# A nanobody on the helical face of an HPt domain

The surface this nanobody covered was mostly helical, with exposed hydrophobic side chains beside positively charged ones and a short loop at one edge. It belonged to an HPt domain-containing protein from Eubacteriales.

Target sequence: MNLEELAGTIQMDLQGTLARFGGSRALLVRFLKKFPQDTTFETLKEAVAAGDDATVERAAHTLKGVAANLGLEPVRAGSDALVTAVRTGRQAEIPALFETLRADYEAAGTAIAALAE

Starting nanobody: QVQLQESGGGLVQAGGSLRLSCAASGTVKGFYVMGWYRQAPGKQREWVAGIDTEGGRLYADFVKGRFTISRDNAKNTVFLQMNSLKPEDTAVYYCNREYIDDYGLQSPWGKGTQVTVSS

In silico complex, binder last:
Amino acid sequence: MNLEELAGTIQMDLQGTLARFGGSRALLVRFLKKFPQDTTFETLKEAVAAGDDATVERAAHTLKGVAANLGLEPVRAGSDALVTAVRTGRQAEIPALFETLRADYEAAGTAIAALAE
Amino acid sequence: QVQLQESGGGLVQAGGSLRLSCAASGTVKGFYVMGWYRQAPGKQREWVAGIDTEGGRLYADFVKGRFTISRDNAKNTVFLQMNSLKPEDTAVYYCNREYIDDYGLQSPWGKGTQVTVSS
Repeated sequence: MNLEELAGTIQMDLQGTLARFGGSRALLVRFLKKFPQDTTFETLKEAVAAGDDATVERAAHTLKGVAANLGLEPVRAGSDALVTAVRTGRQAEIPALFETLRADYEAAGTAIAALAE
Repeated sequence: QVQLQESGGGLVQAGGSLRLSCAASGTVKGFYVMGWYRQAPGKQREWVAGIDTEGGRLYADFVKGRFTISRDNAKNTVFLQMNSLKPEDTAVYYCNREYIDDYGLQSPWGKGTQVTVSS
């Protein structure tokens, strides 16, 4: 799988994402390969299970920013939805929103693992 | 707060060589790539080369084979050895350290050093 195939799989704006990395495919690939190793998602998962809404908001906000910069749009959107749910008092929605995000996060991780550039 | 200081630019004839240096201060926890971008007049900045926290060296396709990135033992200074220079390499070269923190992708830049390659 190359970057073009990855972008099609996970709805990445490849041109816009590359521009953030100076047009460098190598630099983007290097940061994409590090993404699954970040512990932020596990922190978020634990916070959701514990009902720790403050930690849900912080971890989701971090994941949103990382995903936005890497062009991982489904992950960015799911993370944003969690941040918004905490901020607007819709905590009852958090478990369902997290399951949507988890699926998108795992799909991104699978696609990144298949990246051969 | 990361601060970056470039040096080593200058005027050189085509086919010649220059060595750029960048000293970094400030602490970045975790993974980063430190290296170089360049910007020619009327063009967007483009990435040139970098070295990651694990010692991996990365090059843009257009400079592979002519430029070599390295780092000092303390990991505070990176060097760009530029050989076989061409007029199209004329640009301001910016040192850069790219990393992701809680605020997103961070990419602090130095002031740049001019490289001019005459034909």

Numbering runs sequentially along each chain, not by an antibody scheme. All structures and binding effects here were computed and would need experimental confirmation. Each mutant was made from, and compared with, the incumbent, the best design up to that point.

## CDR2 and the basic patch

The first mutant combined E54L and Y59F. The binder's Glu54 formed salt bridges with target Arg30 and Lys34, while its Tyr59 had no steady contact. The predicted verdict was a greatly impaired binder. No reliable pose emerged, plausibly because leucine cannot pair with those positive charges.

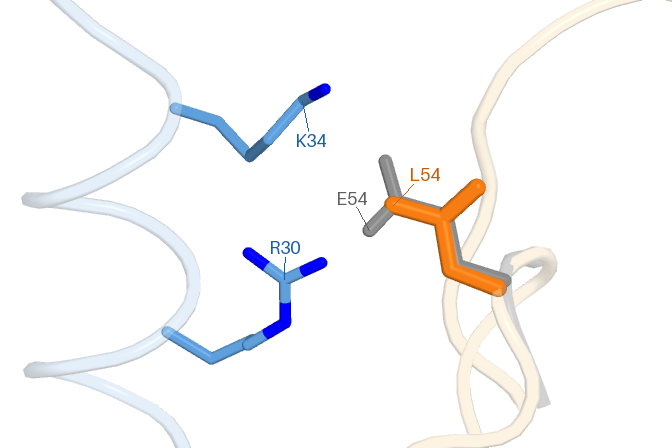
E54L overlaid on the earlier pose, with the old side chain gray, the new one orange, and target Arg30 and Lys34 blue. Throughout, dashed lines are the polar contacts of just the one model drawn; only those that persist from model to model count as bonds in the text.

Next came L58Y and Y59H, where the binder's Leu58 had rested against target Arg30. This pair underperformed the incumbent in the prediction. Tyr58 touched target Ala26 and Arg30 and hydrogen-bonded to the arginine, while His59 stayed off the interface. Extra contacts evidently did not guarantee a better fit.

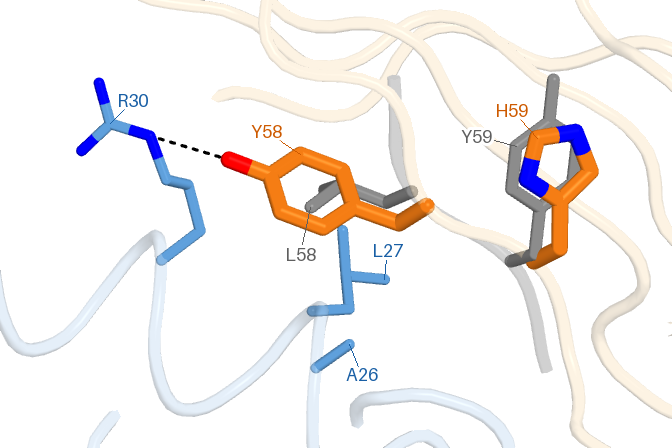
L58Y and Y59H with target Ala26, Leu27 and Arg30.

E54Y and Y59I revisited CDR2 alongside L105S, which replaced a CDR3 leucine lying against target Arg20, Phe21 and Asn69. Predicted affinity was far lower, and the pose became uncertain. Losing both a charge and a hydrophobic contact may have been responsible.

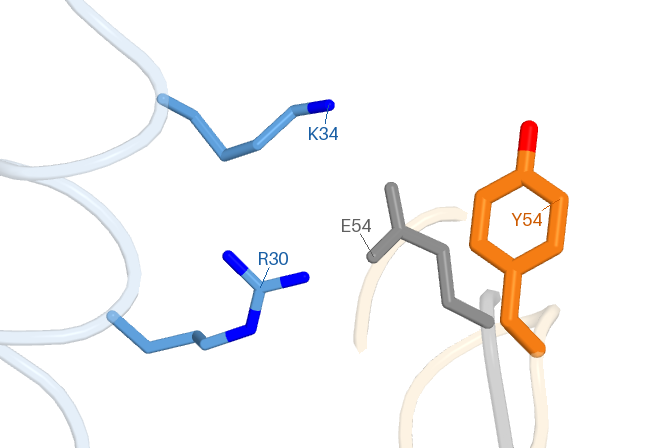
E54Y overlaid on the earlier pose, beside target Arg30 and Lys34.

## CDR3 and the hydrophobic patch

E98M and Y99W changed neighbours in CDR3: Glu98 lay against target Phe31, which the binder's Tyr99 only grazed. Modelled binding improved, making this the incumbent. Met98 reached target Phe21, Leu27 and Phe31, although framework Tyr37 left target Gly22. Trp99 remained marginal. Methionine probably suited these oily surroundings better than a carboxylate, but neither substitution was tested alone.

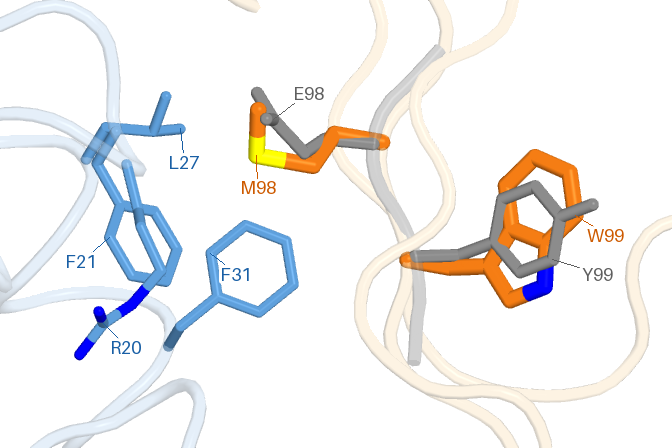
E98M and Y99W with target Arg20, Phe21, Leu27 and Phe31.

D102S and L105I altered the binder's contacts with target Thr62 and with Arg20, Phe21 and Asn69, respectively. The pair was predicted to be roughly neutral and was not kept. Both positions retained their partners, and Ile105 added a backbone hydrogen bond to target Asn69. Isoleucine apparently filled leucine's role.

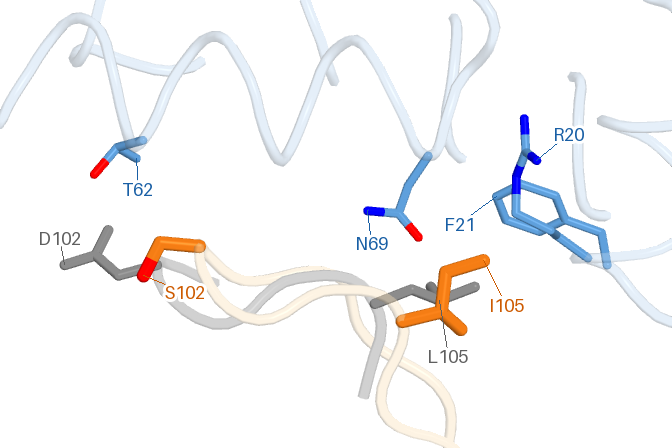
L105I and D102S with target Arg20, Phe21, Thr62 and Asn69.

E54R and M98R put arginines in place of the salt-bridging glutamate and the methionine on the hydrophobic patch. Recognition was expected to deteriorate sharply. No convincing pose remained. Arg54 would probably repel the target's basic residues, and Arg98 would bring charge among nonpolar ones.

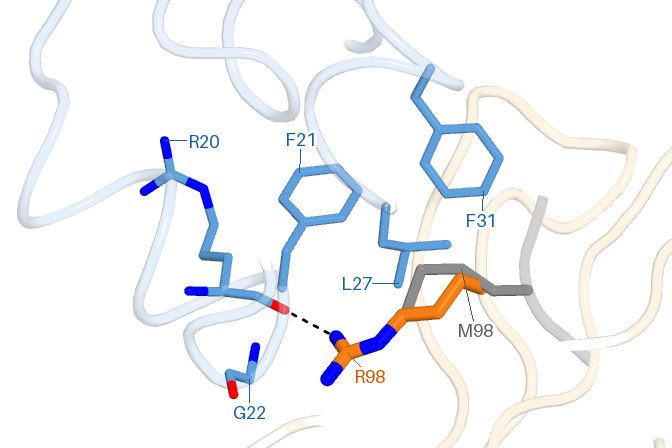
M98R with target Arg20, Phe21, Gly22, Leu27 and Phe31.

I100R and D102Y replaced the binder's Ile100, nestled against target Phe31, Val66 and Leu70, and its Asp102, beside target Thr62. The computed verdict was severe impairment, without a dependable pose. Burying arginine's charge was a likely cost, though the bulky tyrosine could have contributed.

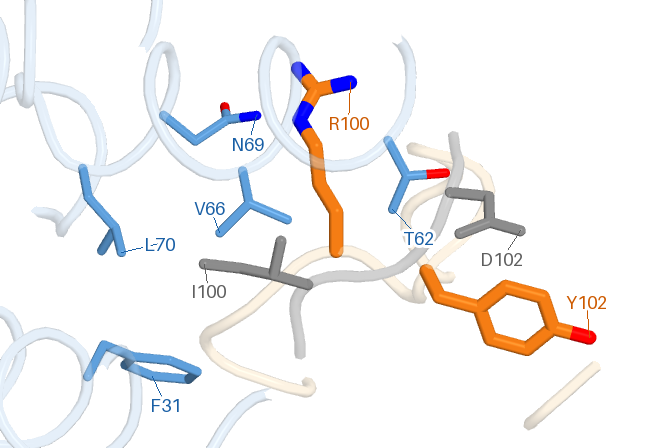
I100R and D102Y overlaid on the earlier pose, with target Phe31, Thr62, Val66, Asn69 and Leu70.

## Around the target's Leu27 and Arg30

E54N came with L58F, at a binder leucine that now touched target Ala26, Leu27 and Arg30. The mutant fell far short of the incumbent in the modelling, and its placement was unresolved. Asparagine can hydrogen-bond but lacks glutamate's charge and reach, and the new ring may also have fitted poorly.

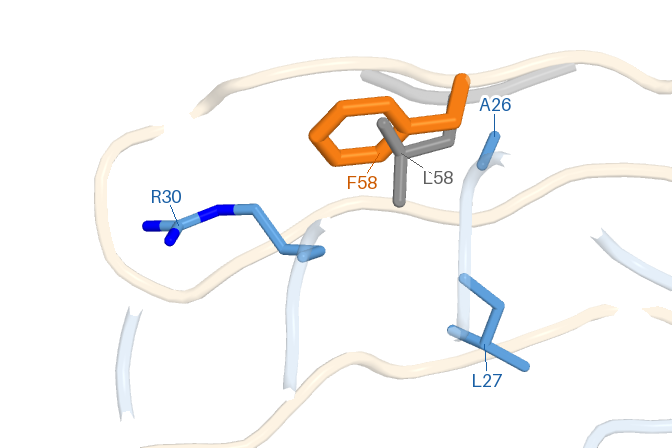
L58F overlaid on the earlier pose, with target Ala26, Leu27 and Arg30.

V33A, E54K and L105R changed all three binding loops, including the CDR1 valine that sat on target Leu27 and Phe31. Affinity appeared far lower in the prediction, with no trustworthy pose. Reduced packing, a reversed charge and an arginine near target Arg20 were all plausible causes.

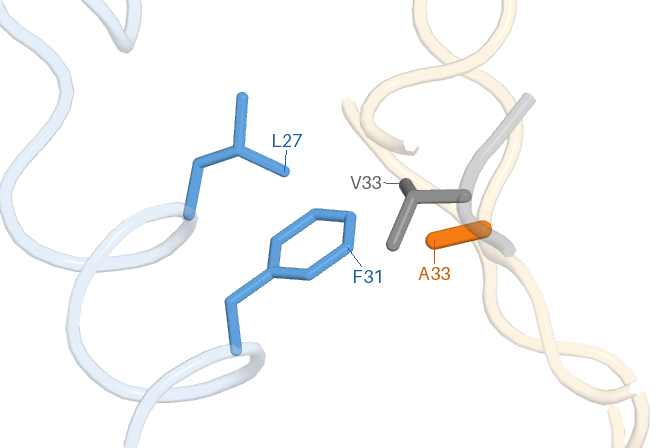
V33A overlaid on the earlier pose, with target Leu27 and Phe31.

## CDR1 and its neighbours

F31Y and L105V followed. The binder's own Phe31 lay across target Arg30, Phe31 and Lys34, while its Leu105 still touched target Arg20, Phe21 and Asn69. Computed binding deteriorated. Tyr31 kept its partners, but the shorter Val105 reached only Asn69, and the binder's Glu54 lost its salt bridge to Arg30. Either loss might have mattered.

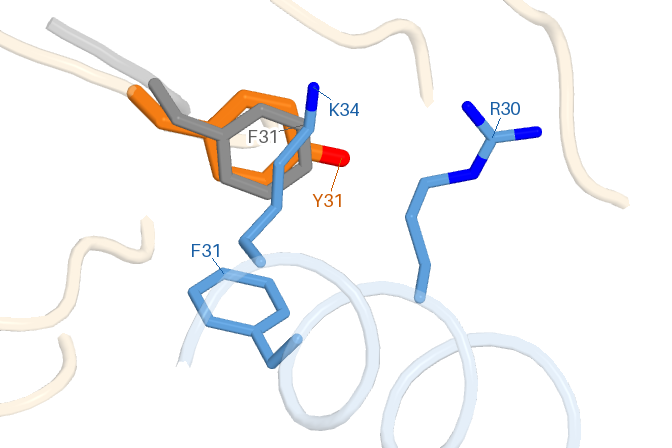
F31Y with target Arg30, Phe31 and Lys34.

K29P and M34T replaced two CDR1 residues with no steady hold on the target. The pair was predicted to be beneficial and joined the incumbent. Neither new residue engaged the target, so contacts did not explain the gain. Proline may have stiffened the loop in a useful shape.

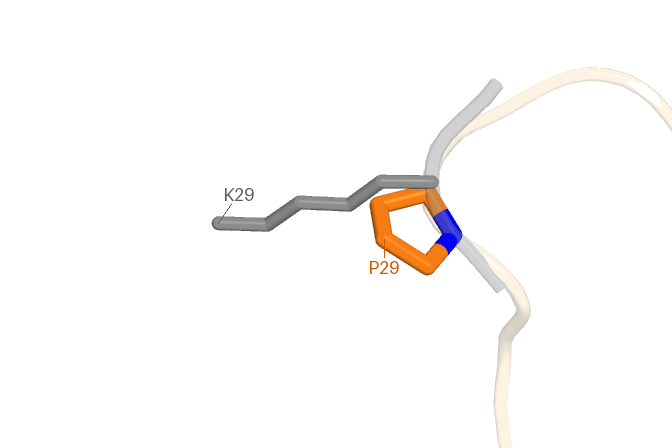
K29P, with no target residue close enough to draw.

F31P and L58P put prolines at two binder positions flanking target Arg30. Recognition was expected to worsen greatly. The nanobody shifted: Pro31 kept only target Arg30, Pro58 moved to target Gly23, and the binder's Val33 left target Phe31 for Gly22 and Ser24. The prolines probably removed packing surface and distorted the backbone.

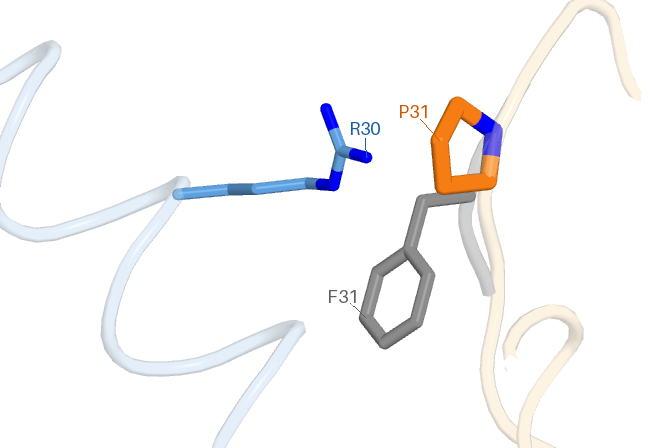
F31P beside target Arg30, with the old binder overlaid on the new pose.

## Across the target's Phe31

P29S and M98K exchanged the noncontacting proline and the methionine on target Phe21, Leu27 and Phe31. The modelled verdict was a much poorer binder. Ser29 made no steady contact. Lys98 kept both phenylalanines and hydrogen-bonded to the backbone of target Arg20, but the binder's Leu105 lost its contacts. Charge again seemed unwelcome at position 98, although removing the proline could also have hurt.

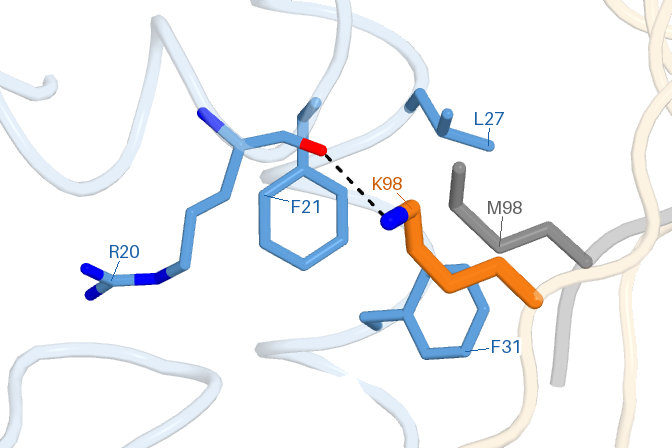
M98K with target Arg20, Phe21, Leu27 and Phe31.

V33W and L58I changed two binder residues that shared target Leu27. They were predicted to trail the incumbent badly. Trp33 kept its partners and added target Arg30, while Ile58 lost Leu27 and framework Trp47 lost target Ser24. The large ring may have crowded a site suited to valine.

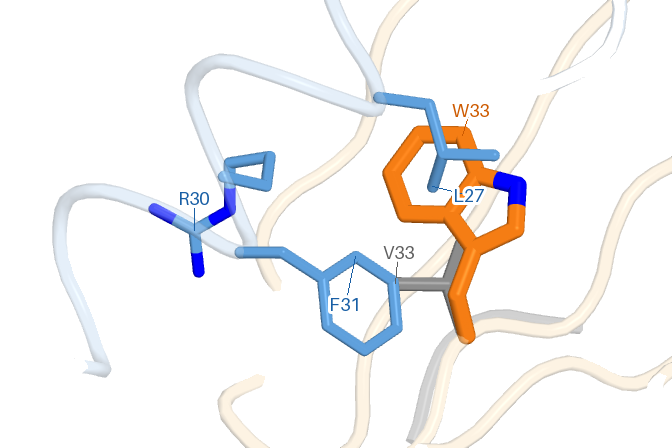
V33W with target Leu27, Arg30 and Phe31.

V33F, E54Q and L58Y altered that same valine and leucine, plus the glutamate paired with target Arg30 and Lys34. Estimated affinity was far lower, and no pose was credible. Tyr58 and a large ring at 33 had each allowed a pose before, which cast suspicion on the missing negative charge.

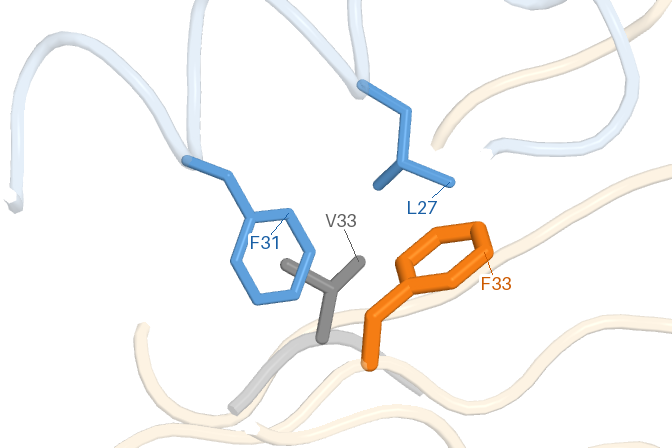
V33F with target Leu27 and Phe31.

F31W, G56I and I100F enlarged a residue in each loop. The binder's Phe31 had covered target Arg30, Phe31 and Lys34, its Gly56 had no steady partner, and its Ile100 touched target Phe31, Val66 and Leu70. Predicted binding improved, and all three were kept. Trp31 held the same partners, Ile56 reached target Arg30, and Phe100 added target Asn69. Meanwhile, Met98 lost target Leu27 and Leu105 lost target Arg20. Broader nonpolar coverage probably helped, though no single substitution could be credited.

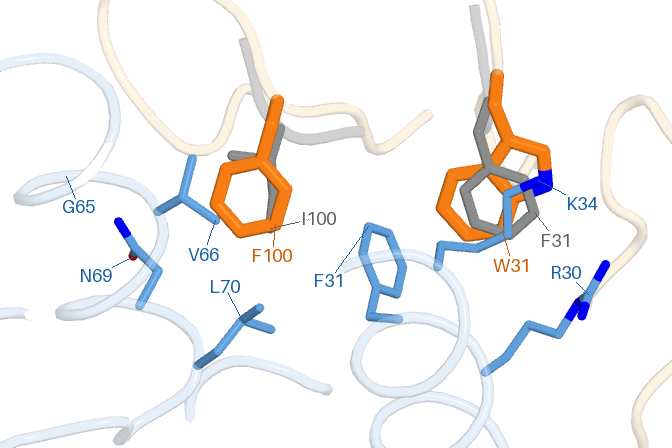
I100F and F31W with target Arg30, Phe31, Lys34, Gly65, Val66, Asn69 and Leu70.

## What this surface asks of a binder

The best design carried K29P, F31W, M34T, G56I, E98M, Y99W and I100F. It was predicted to bind far better than the starting nanobody, with a confidently modelled interface.

Final nanobody: QVQLQESGGGLVQAGGSLRLSCAASGTVPGWYVTGWYRQAPGKQREWVAGIDTEGIRLYADFVKGRFTISRDNAKNTVFLQMNSLKPEDTAVYYCNRMWFDDYGLQSPWGKGTQVTVSS

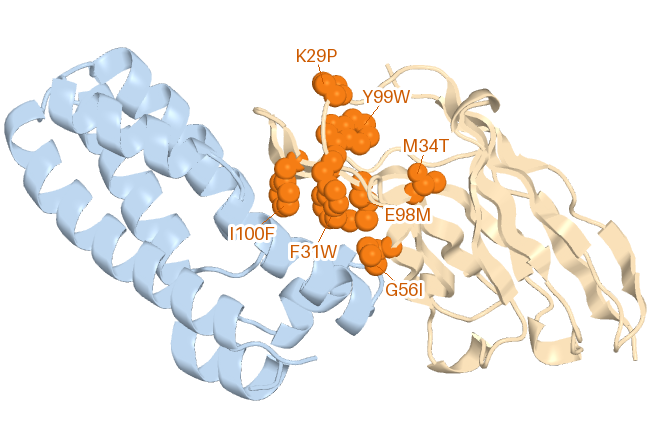
The final complex, with the target pale blue, the binder pale orange, and side chains that differ from the start as orange spheres.

The predictions favored acidic side chains facing target Arg30 and Lys34, supplied by the binder's Asp52 and Glu54. Every mutant lacking Glu54 lost its reliable pose, although each carried other substitutions too.

Around target Phe31, they favored nonpolar residues of suitable size: aromatics at binder positions 31 and 100, methionine at 98 and a compact valine at 33. The binder's Trp47, Ile56 and Leu58 covered the neighbouring stretch from target Ser24 to Arg30, and leucine or isoleucine suited position 105 beside target Asn69. Away from the contacts, they favored Pro29 and Thr34 as a pair.

On the same evidence, a binder should avoid removing the negative charge at 54, placing positive charge at 98 or 100, putting large rings at 33 or 58, and introducing prolines at 31 and 58.